The target was a DUF2188 domain-containing protein from Caulobacter, and the binder was a nanobody; residues in both are numbered sequentially along the chain shown.

Target sequence: MSDAAHCQRIEIAHVPDGWVVTEDGRLAGFFDSAETAYKRALAICGELFERGVPSRVYELPALA

Starting nanobody: QVQLQESGGGLVQAGGSLRLSCAASGSIRSLLLMDWDRQAPGKQRELVATILINGYTTYADSVKGRFTISRDNAKNTVYLQMNSLKPEDTAVYYCNAAEPIGRSTYKEYWGQGTQVTVSS

Predicted structure:
Amino acid sequence: MSDAAHCQRIEIAHVPDGWVVTEDGRLAGFFDSAETAYKRALAICGELFERGVPSRVYELPALA
Amino acid sequence: QVQLQESGGGLVQAGGSLRLSCAASGSIRSLLLMDWDRQAPGKQRELVATILINGYTTYADSVKGRFTISRDNAKNTVYLQMNSLKPEDTAVYYCNAAEPIGRSTYKEYWGQGTQVTVSS
């Protein structure tokens, strides 16, 4: 309850030469496939869930 | 090896503005992201703003609406425009960049820091 303002954003972004995962803007991994990036994001989400910290996973759209 | 050079820090009155710059030097591969952290005396380092190579930005709640991060992709330079500065923004500001170096592997680089002091 008291930490509702700490809903963490776990973001997956396609970038040149790979995929990036961030946690609240901090770099959490760099991968050569979307699948491995998604697995990383889910692992972070599970860890946060076990600690009672709300989070959401977003796959960022490609930018022009 | 990548070197990060911060500039633009200084002493400013509350309500004033500063623009920080962080340029990556040398020949490097595409950077995954660049960000600004800050650390005030006696406090933990905190993430201020991040910009990914794809253009997405993230800000700490304490600076939203006042600070703007931007990037010149041709120069691998990131800027932090700091408006409506408050005494609590006083800190050493550090630039960070992440470079891909292999599968699932990246190397981080940190600048030496630039002091921002906001007087009341």

No binding was measured for anything described here: the structures and the effects on binding alike are computed predictions.

Swapped into the starting nanobody, the Arg103Lys substitution was predicted not to alter binding to the target appreciably. Residue 103 lies in CDR3, where the arginine formed a salt bridge with the target's Asp32. The lysine kept the positive charge but made only marginal contact with that aspartate. Since the prediction hardly moved, the salt bridge probably contributed little here. The starting nanobody remained the running best.

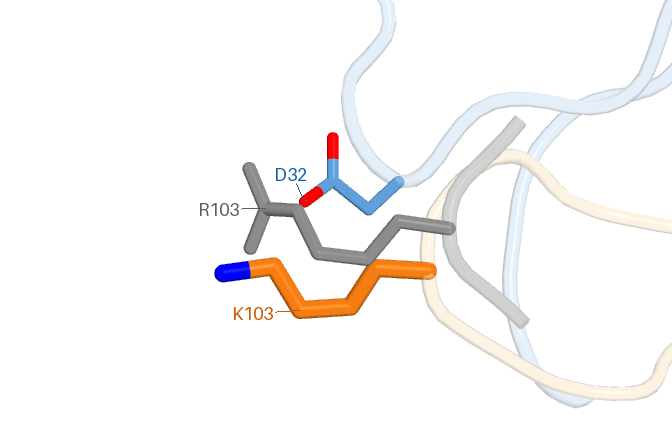
Close-up of Arg103Lys, with the old side chain in gray, the new one in orange and the target's Asp32 in blue. These views use one predicted model apiece and draw its polar contacts as dashes; the text counts only contacts that most of the models share.

The next design carried Thr105Arg, also in CDR3, and the predicted call was that it did nothing much to binding. Thr105 had only grazed the target's Phe30, and the longer, charged arginine did no more. A side chain with so little contact before and after would be expected to matter little, which fits the result. The substitution was not carried forward.

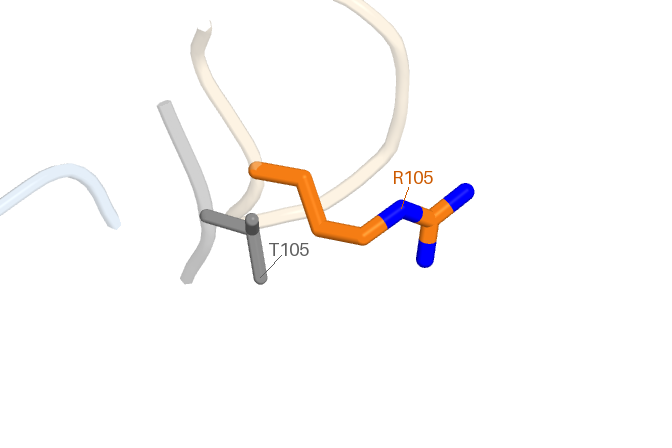
Close-up of Thr105Arg; no target residue is close enough to be drawn.

With Pro100Ala made, the binder was predicted to grip the target more tightly than the running best did. This CDR3 position faced the target's Phe30, and the small alanine still packed against that ring as the proline had. Elsewhere, the binder's Ile53 lost its contact with the target's Pro16. Nothing in these contacts accounts for the gain, so its cause is left open. Ala100 was carried forward into the new running best.

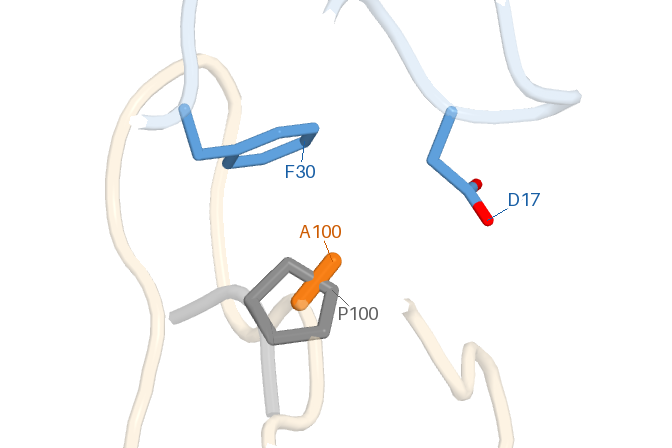
Close-up of Pro100Ala, with the target's Asp17 and Phe30.

The following design combined Ser30Arg in CDR1 with Thr50Asp in CDR2, and owing to the pair the complex was predicted to weaken greatly. Ser30 had hydrogen-bonded to the target's Asp17, and the arginine replaced that bond with a salt bridge. At position 50, the threonine side chain had hydrogen-bonded to the backbone of the target's Gly25; the aspartate packed on the same glycine without that bond. The binder's Leu33 also lost its packing on the target's Leu27. These losses may have outweighed the new salt bridge, but the two substitutions were not separated. Neither was kept.

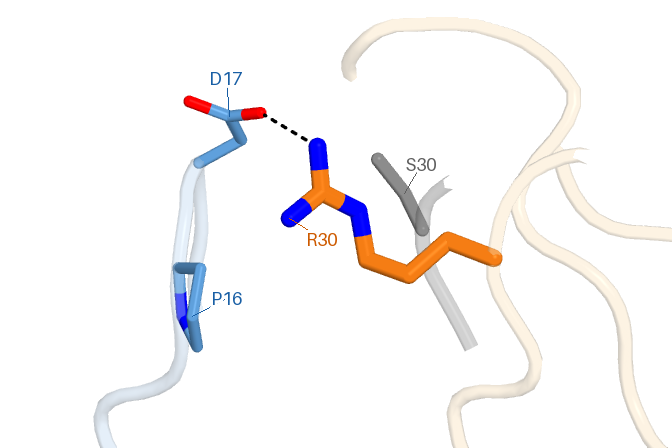
Close-up of Ser30Arg, with the target's Pro16 and Asp17.

Swapped into the running best, the Thr58His substitution was predicted to improve binding to the target. Position 58 is at the end of CDR2, and its threonine had packed only on the target's Gly25. The histidine kept that contact, packed on Asp24 as well, and hydrogen-bonded through its side chain to the backbone of Asp24. The larger, polar ring probably helped by adding both contact and a hydrogen bond. His58 joined Ala100 in the running best.

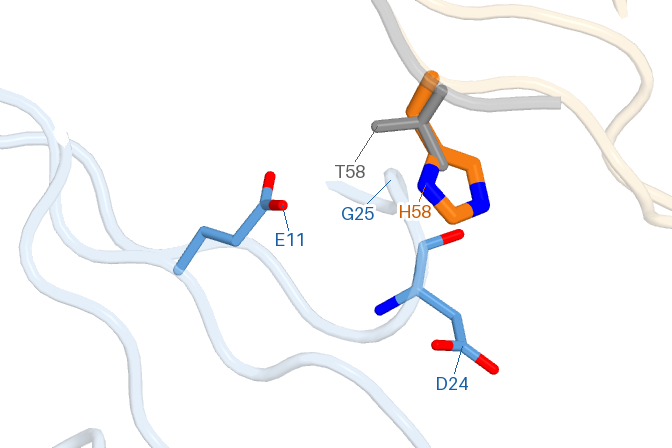
Close-up of Thr58His, with the target's Glu11, Asp24 and Gly25.

Leu32Asp in CDR1 and Tyr56Arg in CDR2 were examined together, and the predicted call was a large reduction in binding. Leu32 had packed on the target's Val20 and Phe30; the aspartate gave up both and sat close to the target's Asp17, a residue of like charge. Tyr56 had packed on Leu60, Pro61 and Leu63 and hydrogen-bonded to the backbone of Pro61. The arginine retained the hydrogen bond but lost the packing on Pro61. Charge repulsion and the loss of greasy contact plausibly both contributed, though the pair does not show in what proportion. The running best was unchanged.

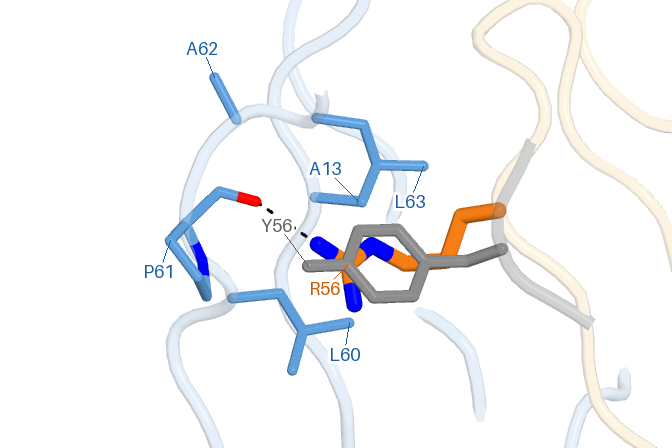
Close-up of Tyr56Arg, with the target's Ala13, Leu60, Pro61, Ala62 and Leu63.

Once Leu33Phe in CDR1 and Tyr56Gly in CDR2 were both made, the binder was predicted to grip the target far more loosely than the running best did. Leu33 had packed on the target's Leu27, and Tyr56 had covered Leu60, Pro61 and Leu63 while bonding to the backbone of Pro61. For this design the model could not place the binder on the target with confidence, so no new contacts can be read from it. Glycine has no side chain with which to replace the tyrosine's contacts, which may be part of the reason, but the effect of the phenylalanine cannot be told apart. Both substitutions were dropped.

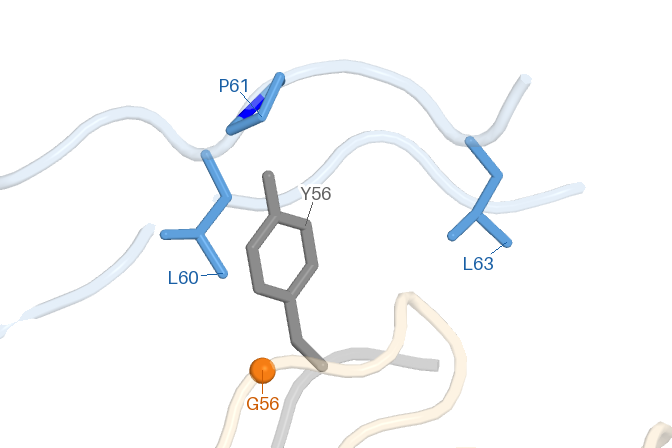
Close-up of Tyr56Gly, with the target's Leu60, Pro61 and Leu63.

Position 56 was then changed alone, to tryptophan, and with Tyr56Trp the complex was predicted to stay about as strong as before. The tryptophan packed on the same target residues, Leu60, Pro61 and Leu63, and its side chain also hydrogen-bonded to the backbone of Pro61. One large aromatic ring able to hydrogen-bond had replaced another, which probably explains the small effect. The running best kept its tyrosine.

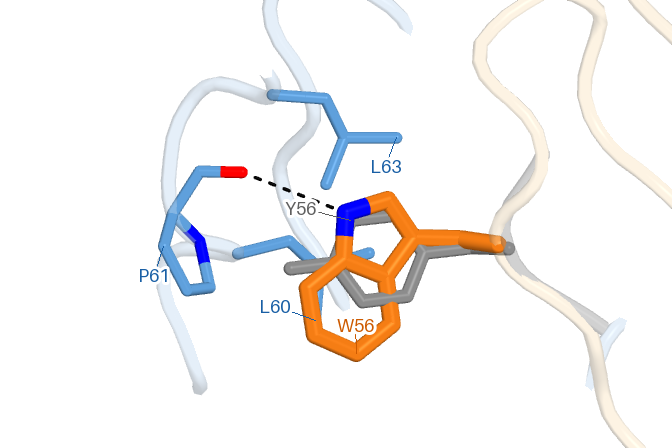
Close-up of Tyr56Trp, with the target's Leu60, Pro61 and Leu63.

Swapped into the running best together, the CDR2 substitutions Leu52Ile/Asn54Ile were predicted to strengthen binding to the target. Leu52 had only brushed the target's Ala13, whereas the isoleucine packed on both Ala13 and Val20. Residue 54 packed on the target's Val15 before and after, but a polar asparagine had given way to a greasy isoleucine. Replacing a polar side chain with a nonpolar one beside a valine is a likely source of benefit, although this design alone could not divide the credit. Both isoleucines were carried forward, alongside Ala100 and His58.

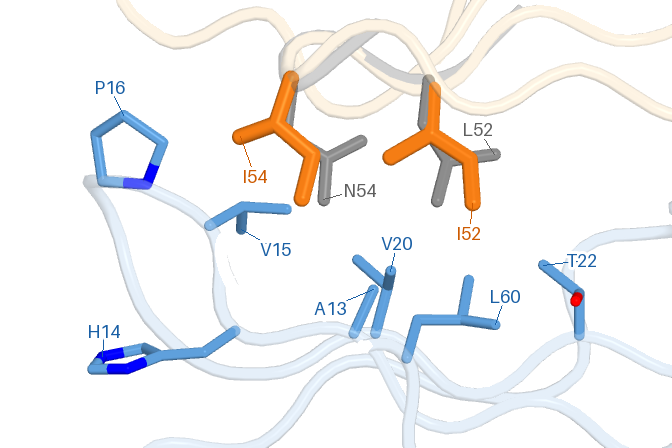
Close-up of Leu52Ile/Asn54Ile, with the target's Ala13, His14, Val15, Pro16, Val20, Thr22 and Leu60.

Leu32His in CDR1 came next, and the predicted call was a large loss of binding. On contacts alone this is surprising: the histidine still packed on the target's Val20 and Phe30, added Val15, and hydrogen-bonded to the backbone of Pro16. The binder's Ile52, however, lost its packing on Val20. A polar ring may be poorly suited to a spot lined by nonpolar side chains, but the contacts do not fully explain so large a drop. Leu32 was retained.

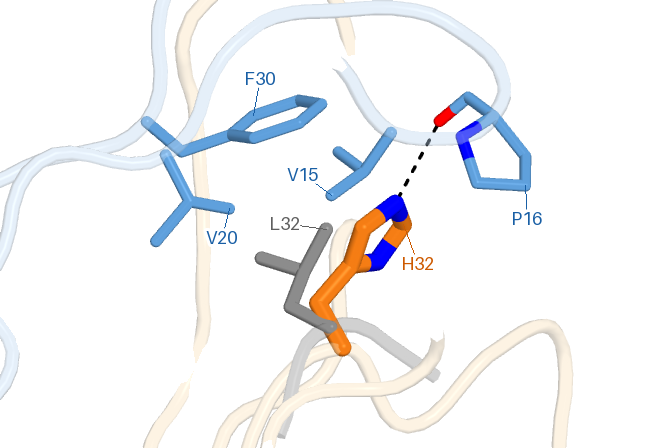
Close-up of Leu32His, with the target's Val15, Pro16, Val20 and Phe30.

Once Leu33Asp was made, also in CDR1, the binder was predicted to grip the target more loosely than the running best did. The leucine had packed on the target's Leu27, and the aspartate scarcely reached it. Ile52 again lost its contact with the target's Val20. A charged side chain is a poor partner for a leucine, which probably accounts for much of the loss. The running best stood.

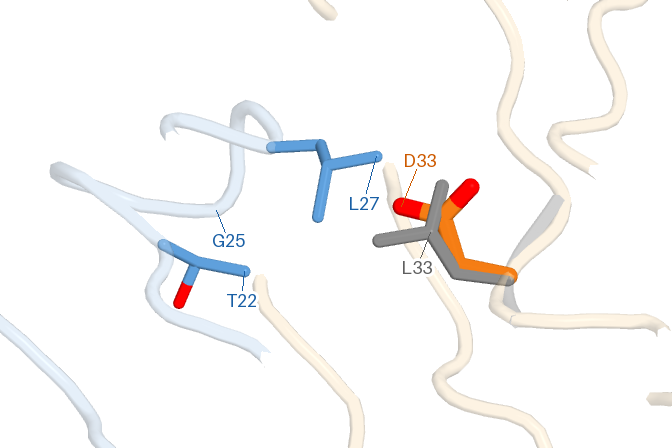
Close-up of Leu33Asp, with the target's Thr22, Gly25 and Leu27.

Owing to Gly55Phe in CDR2, the complex was predicted to weaken. The glycine had made only slight contact with the target's Leu63, and the phenylalanine packed on it firmly. Ile53 gained contact with the target's Pro16, and Tyr56 with Ala13. In exchange, Ile52 came away from Val20, Ile54 from Val15 and Arg103 from Asp32. The bulky ring may have gained its own contact at the expense of its neighbors'. Gly55 was kept.

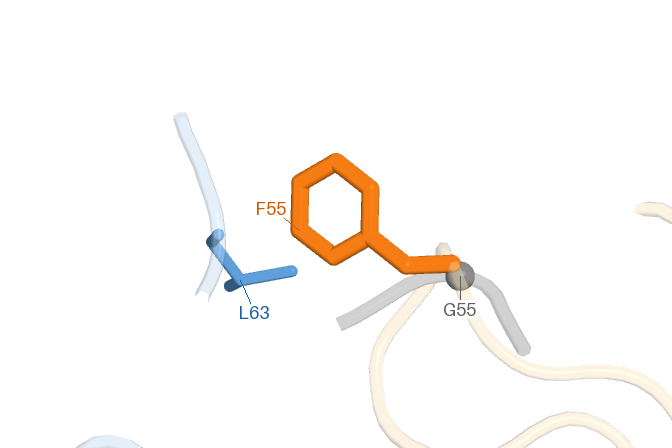
Close-up of Gly55Phe, with the target's Leu63.

Swapped into the running best, the Ile54Phe substitution was predicted to impair binding to the target severely. In CDR2, Ile54 had packed on the target's Val15; the phenylalanine packed on Pro16 instead, and Ile52 lost its contact with Val20. Both side chains are nonpolar, so the size or shape of the ring is the more likely problem. The isoleucine stayed in place.

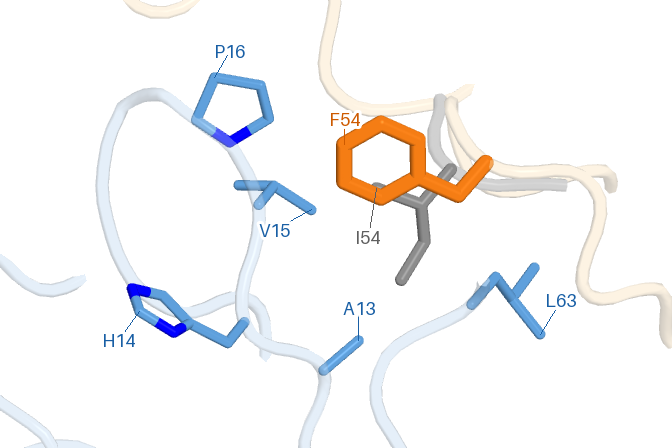
Close-up of Ile54Phe, with the target's Ala13, His14, Val15, Pro16 and Leu63.

The same exchange was examined one position earlier, as Ile53Phe, and the predicted call was reduced binding. Here too the contact moved from the target's Val15 to its Pro16, while Ala100 in CDR3 gained packing on Asp17. The extra contact did not compensate, and the larger ring again seems to have fitted less well than isoleucine. The substitution was not adopted.

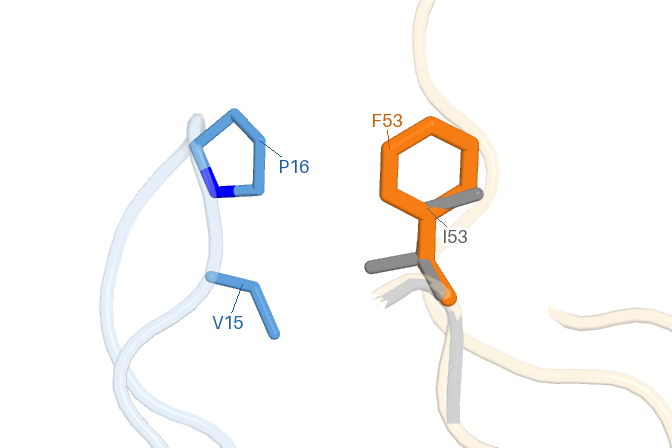
Close-up of Ile53Phe, with the target's Val15 and Pro16.

Once Ile52Leu was made, restoring the original CDR2 residue while Ile54 remained, the binder was predicted to grip the target about as tightly as the running best did. The isoleucine had packed on the target's Ala13 and Val20; the leucine touched these and Leu60 only lightly. The two side chains are alike in size and greasiness, which fits the result. It also suggests that Asn54Ile supplied most of the gain when the two isoleucines arrived together. Ile52 was left in the running best.

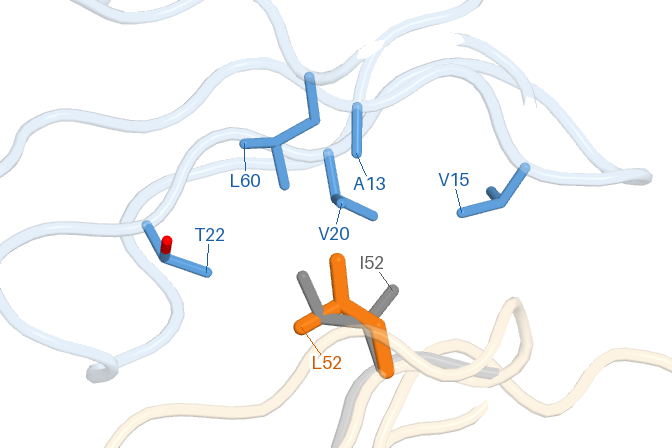
Close-up of Ile52Leu, with the target's Ala13, Val15, Val20, Thr22 and Leu60.

With Thr105Leu in CDR3, the complex was predicted to stay much as it was. The threonine had only skimmed the target's Phe30, and so did the leucine. As with arginine at this position, the side chain probably had too little contact for its chemistry to count. Thr105 was kept.

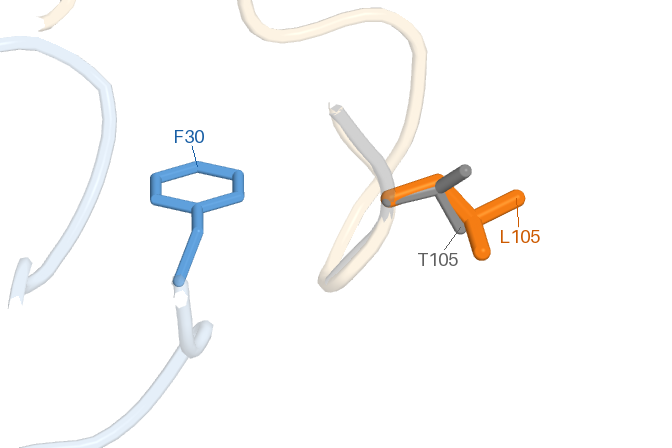
Close-up of Thr105Leu, with the target's Phe30.

Swapped into the running best, the Gly55His substitution was predicted to impair binding to the target greatly. The histidine packed on the target's Leu63, which the glycine had barely met, and Tyr56 gained contact with Ala13. Ile52 and Ile54 lost their packing on Val20 and Val15, as they had with phenylalanine at this position. A side chain here seems to cost the neighboring isoleucines more than it earns. The glycine remained.

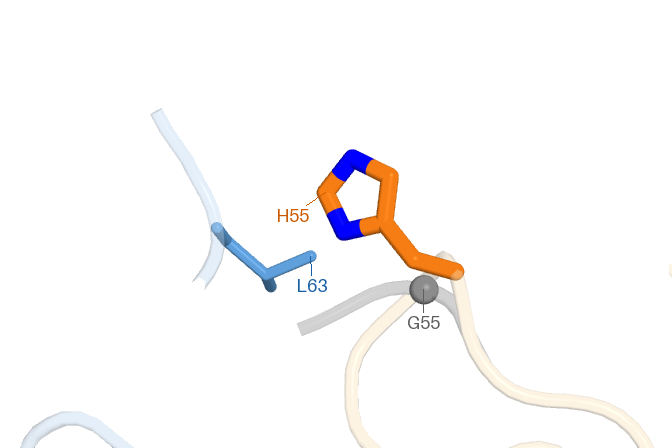
Close-up of Gly55His, with the target's Leu63.

Gly55Lys in CDR2 and Tyr106Glu in CDR3 were examined as a pair, and the predicted call was again a large reduction in binding. The lysine packed on the target's Leu63, while Ile52 and Ile54 once more lost Val20 and Val15. Tyr106 had packed on Leu27, Gly29 and Phe30; the glutamate held only Leu27. Exchanging an aromatic ring for a charged chain probably hurt as well, but the two effects cannot be separated. Neither substitution was carried forward.

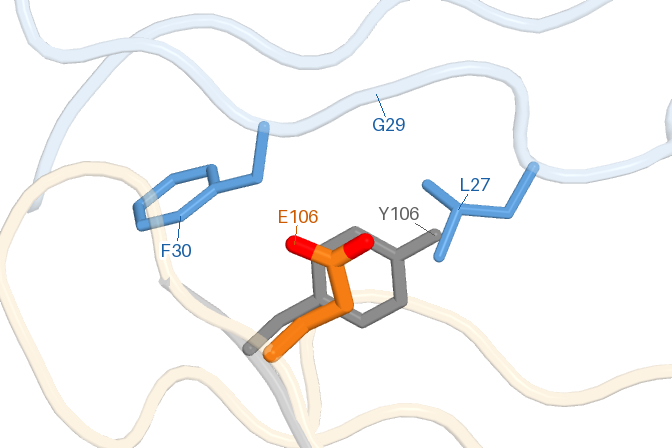
Close-up of Tyr106Glu, with the target's Leu27, Gly29 and Phe30.

Once Tyr106Trp was made, the binder was predicted to grip the target about as tightly as the running best did. The tryptophan packed on the same Leu27, Gly29 and Phe30. Ser30 gained packing on the target's Asp17, while Ile52 lost Val20. Keeping a large aromatic ring at this position probably explains why so little changed. Tyr106 was retained.

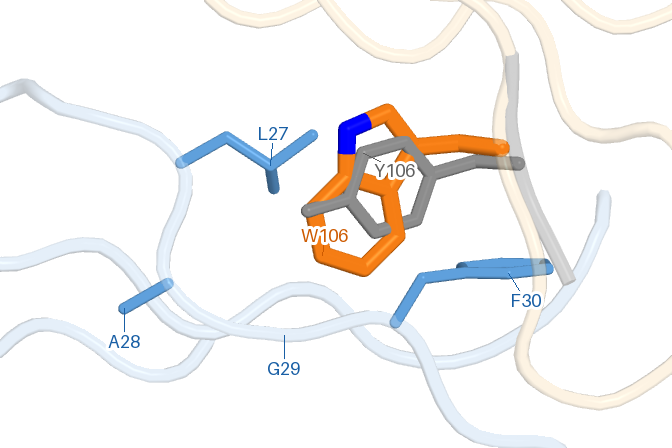
Close-up of Tyr106Trp, with the target's Leu27, Ala28, Gly29 and Phe30.

The overall best was therefore the design carrying Leu52Ile, Asn54Ile, Thr58His and Pro100Ala, predicted to bind far better than the starting nanobody.

Final sequence: QVQLQESGGGLVQAGGSLRLSCAASGSIRSLLLMDWDRQAPGKQRELVATIIIIGYTHYADSVKGRFTISRDNAKNTVYLQMNSLKPEDTAVYYCNAAEAIGRSTYKEYWGQGTQVTVSS

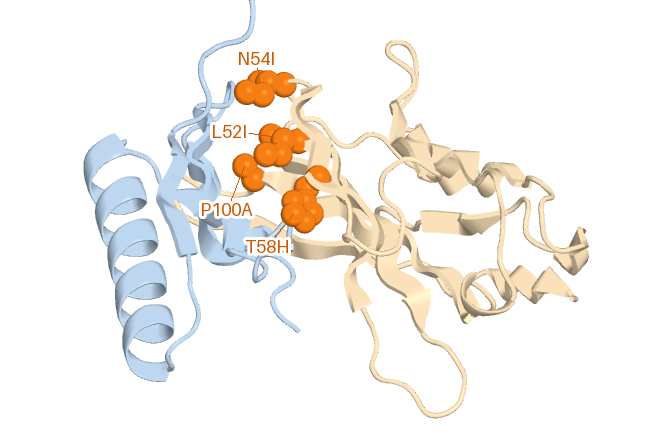
The whole final complex, with the target in pale blue, the binder in pale orange and the side chains that differ from the start shown as orange spheres.

Taken together, the predictions favored a binder that meets this target with a largely nonpolar surface. In CDR1, leucine was favored at position 32, against the target's Val20 and Phe30, and at position 33, against Leu27. Aspartate at 33 was unfavorable on its own, as was histidine at 32; aspartate at 32 and phenylalanine at 33 appeared only in poor pairs, so their own effects are less certain.

In CDR2, positions 52 to 54 called for medium-sized greasy side chains facing Ala13, Val15 and Val20. Isoleucine and leucine were interchangeable at 52, while phenylalanine was unfavorable at 53 and 54. Position 55 was best left as glycine: phenylalanine and histidine each weakened the predicted complex, and lysine did no better in a pair. Position 56 suited a tyrosine or tryptophan, which could cover Leu60, Pro61 and Leu63 and hydrogen-bond to the backbone of Pro61. Histidine at 58 was favored for its reach to Asp24, and threonine at 50 is a sensible choice for its bond to the backbone of Gly25, though its replacement was tested only in a pair.

In CDR3, alanine was preferred to proline at 100 for reasons the contacts do not reveal, and a large aromatic residue suited position 106, over Leu27, Gly29 and Phe30. Positions 103 and 105 tolerated the changes tried and offered little leverage. The framework's Asp37, in a salt bridge with the target's Arg26, was never varied, so its importance remains untested.

What the predictions disfavored was charge set against the nonpolar patches, and bulk that displaced the CDR2 isoleucines. A new contact was no guarantee of a gain: several substitutions added one and were still predicted to bind less well.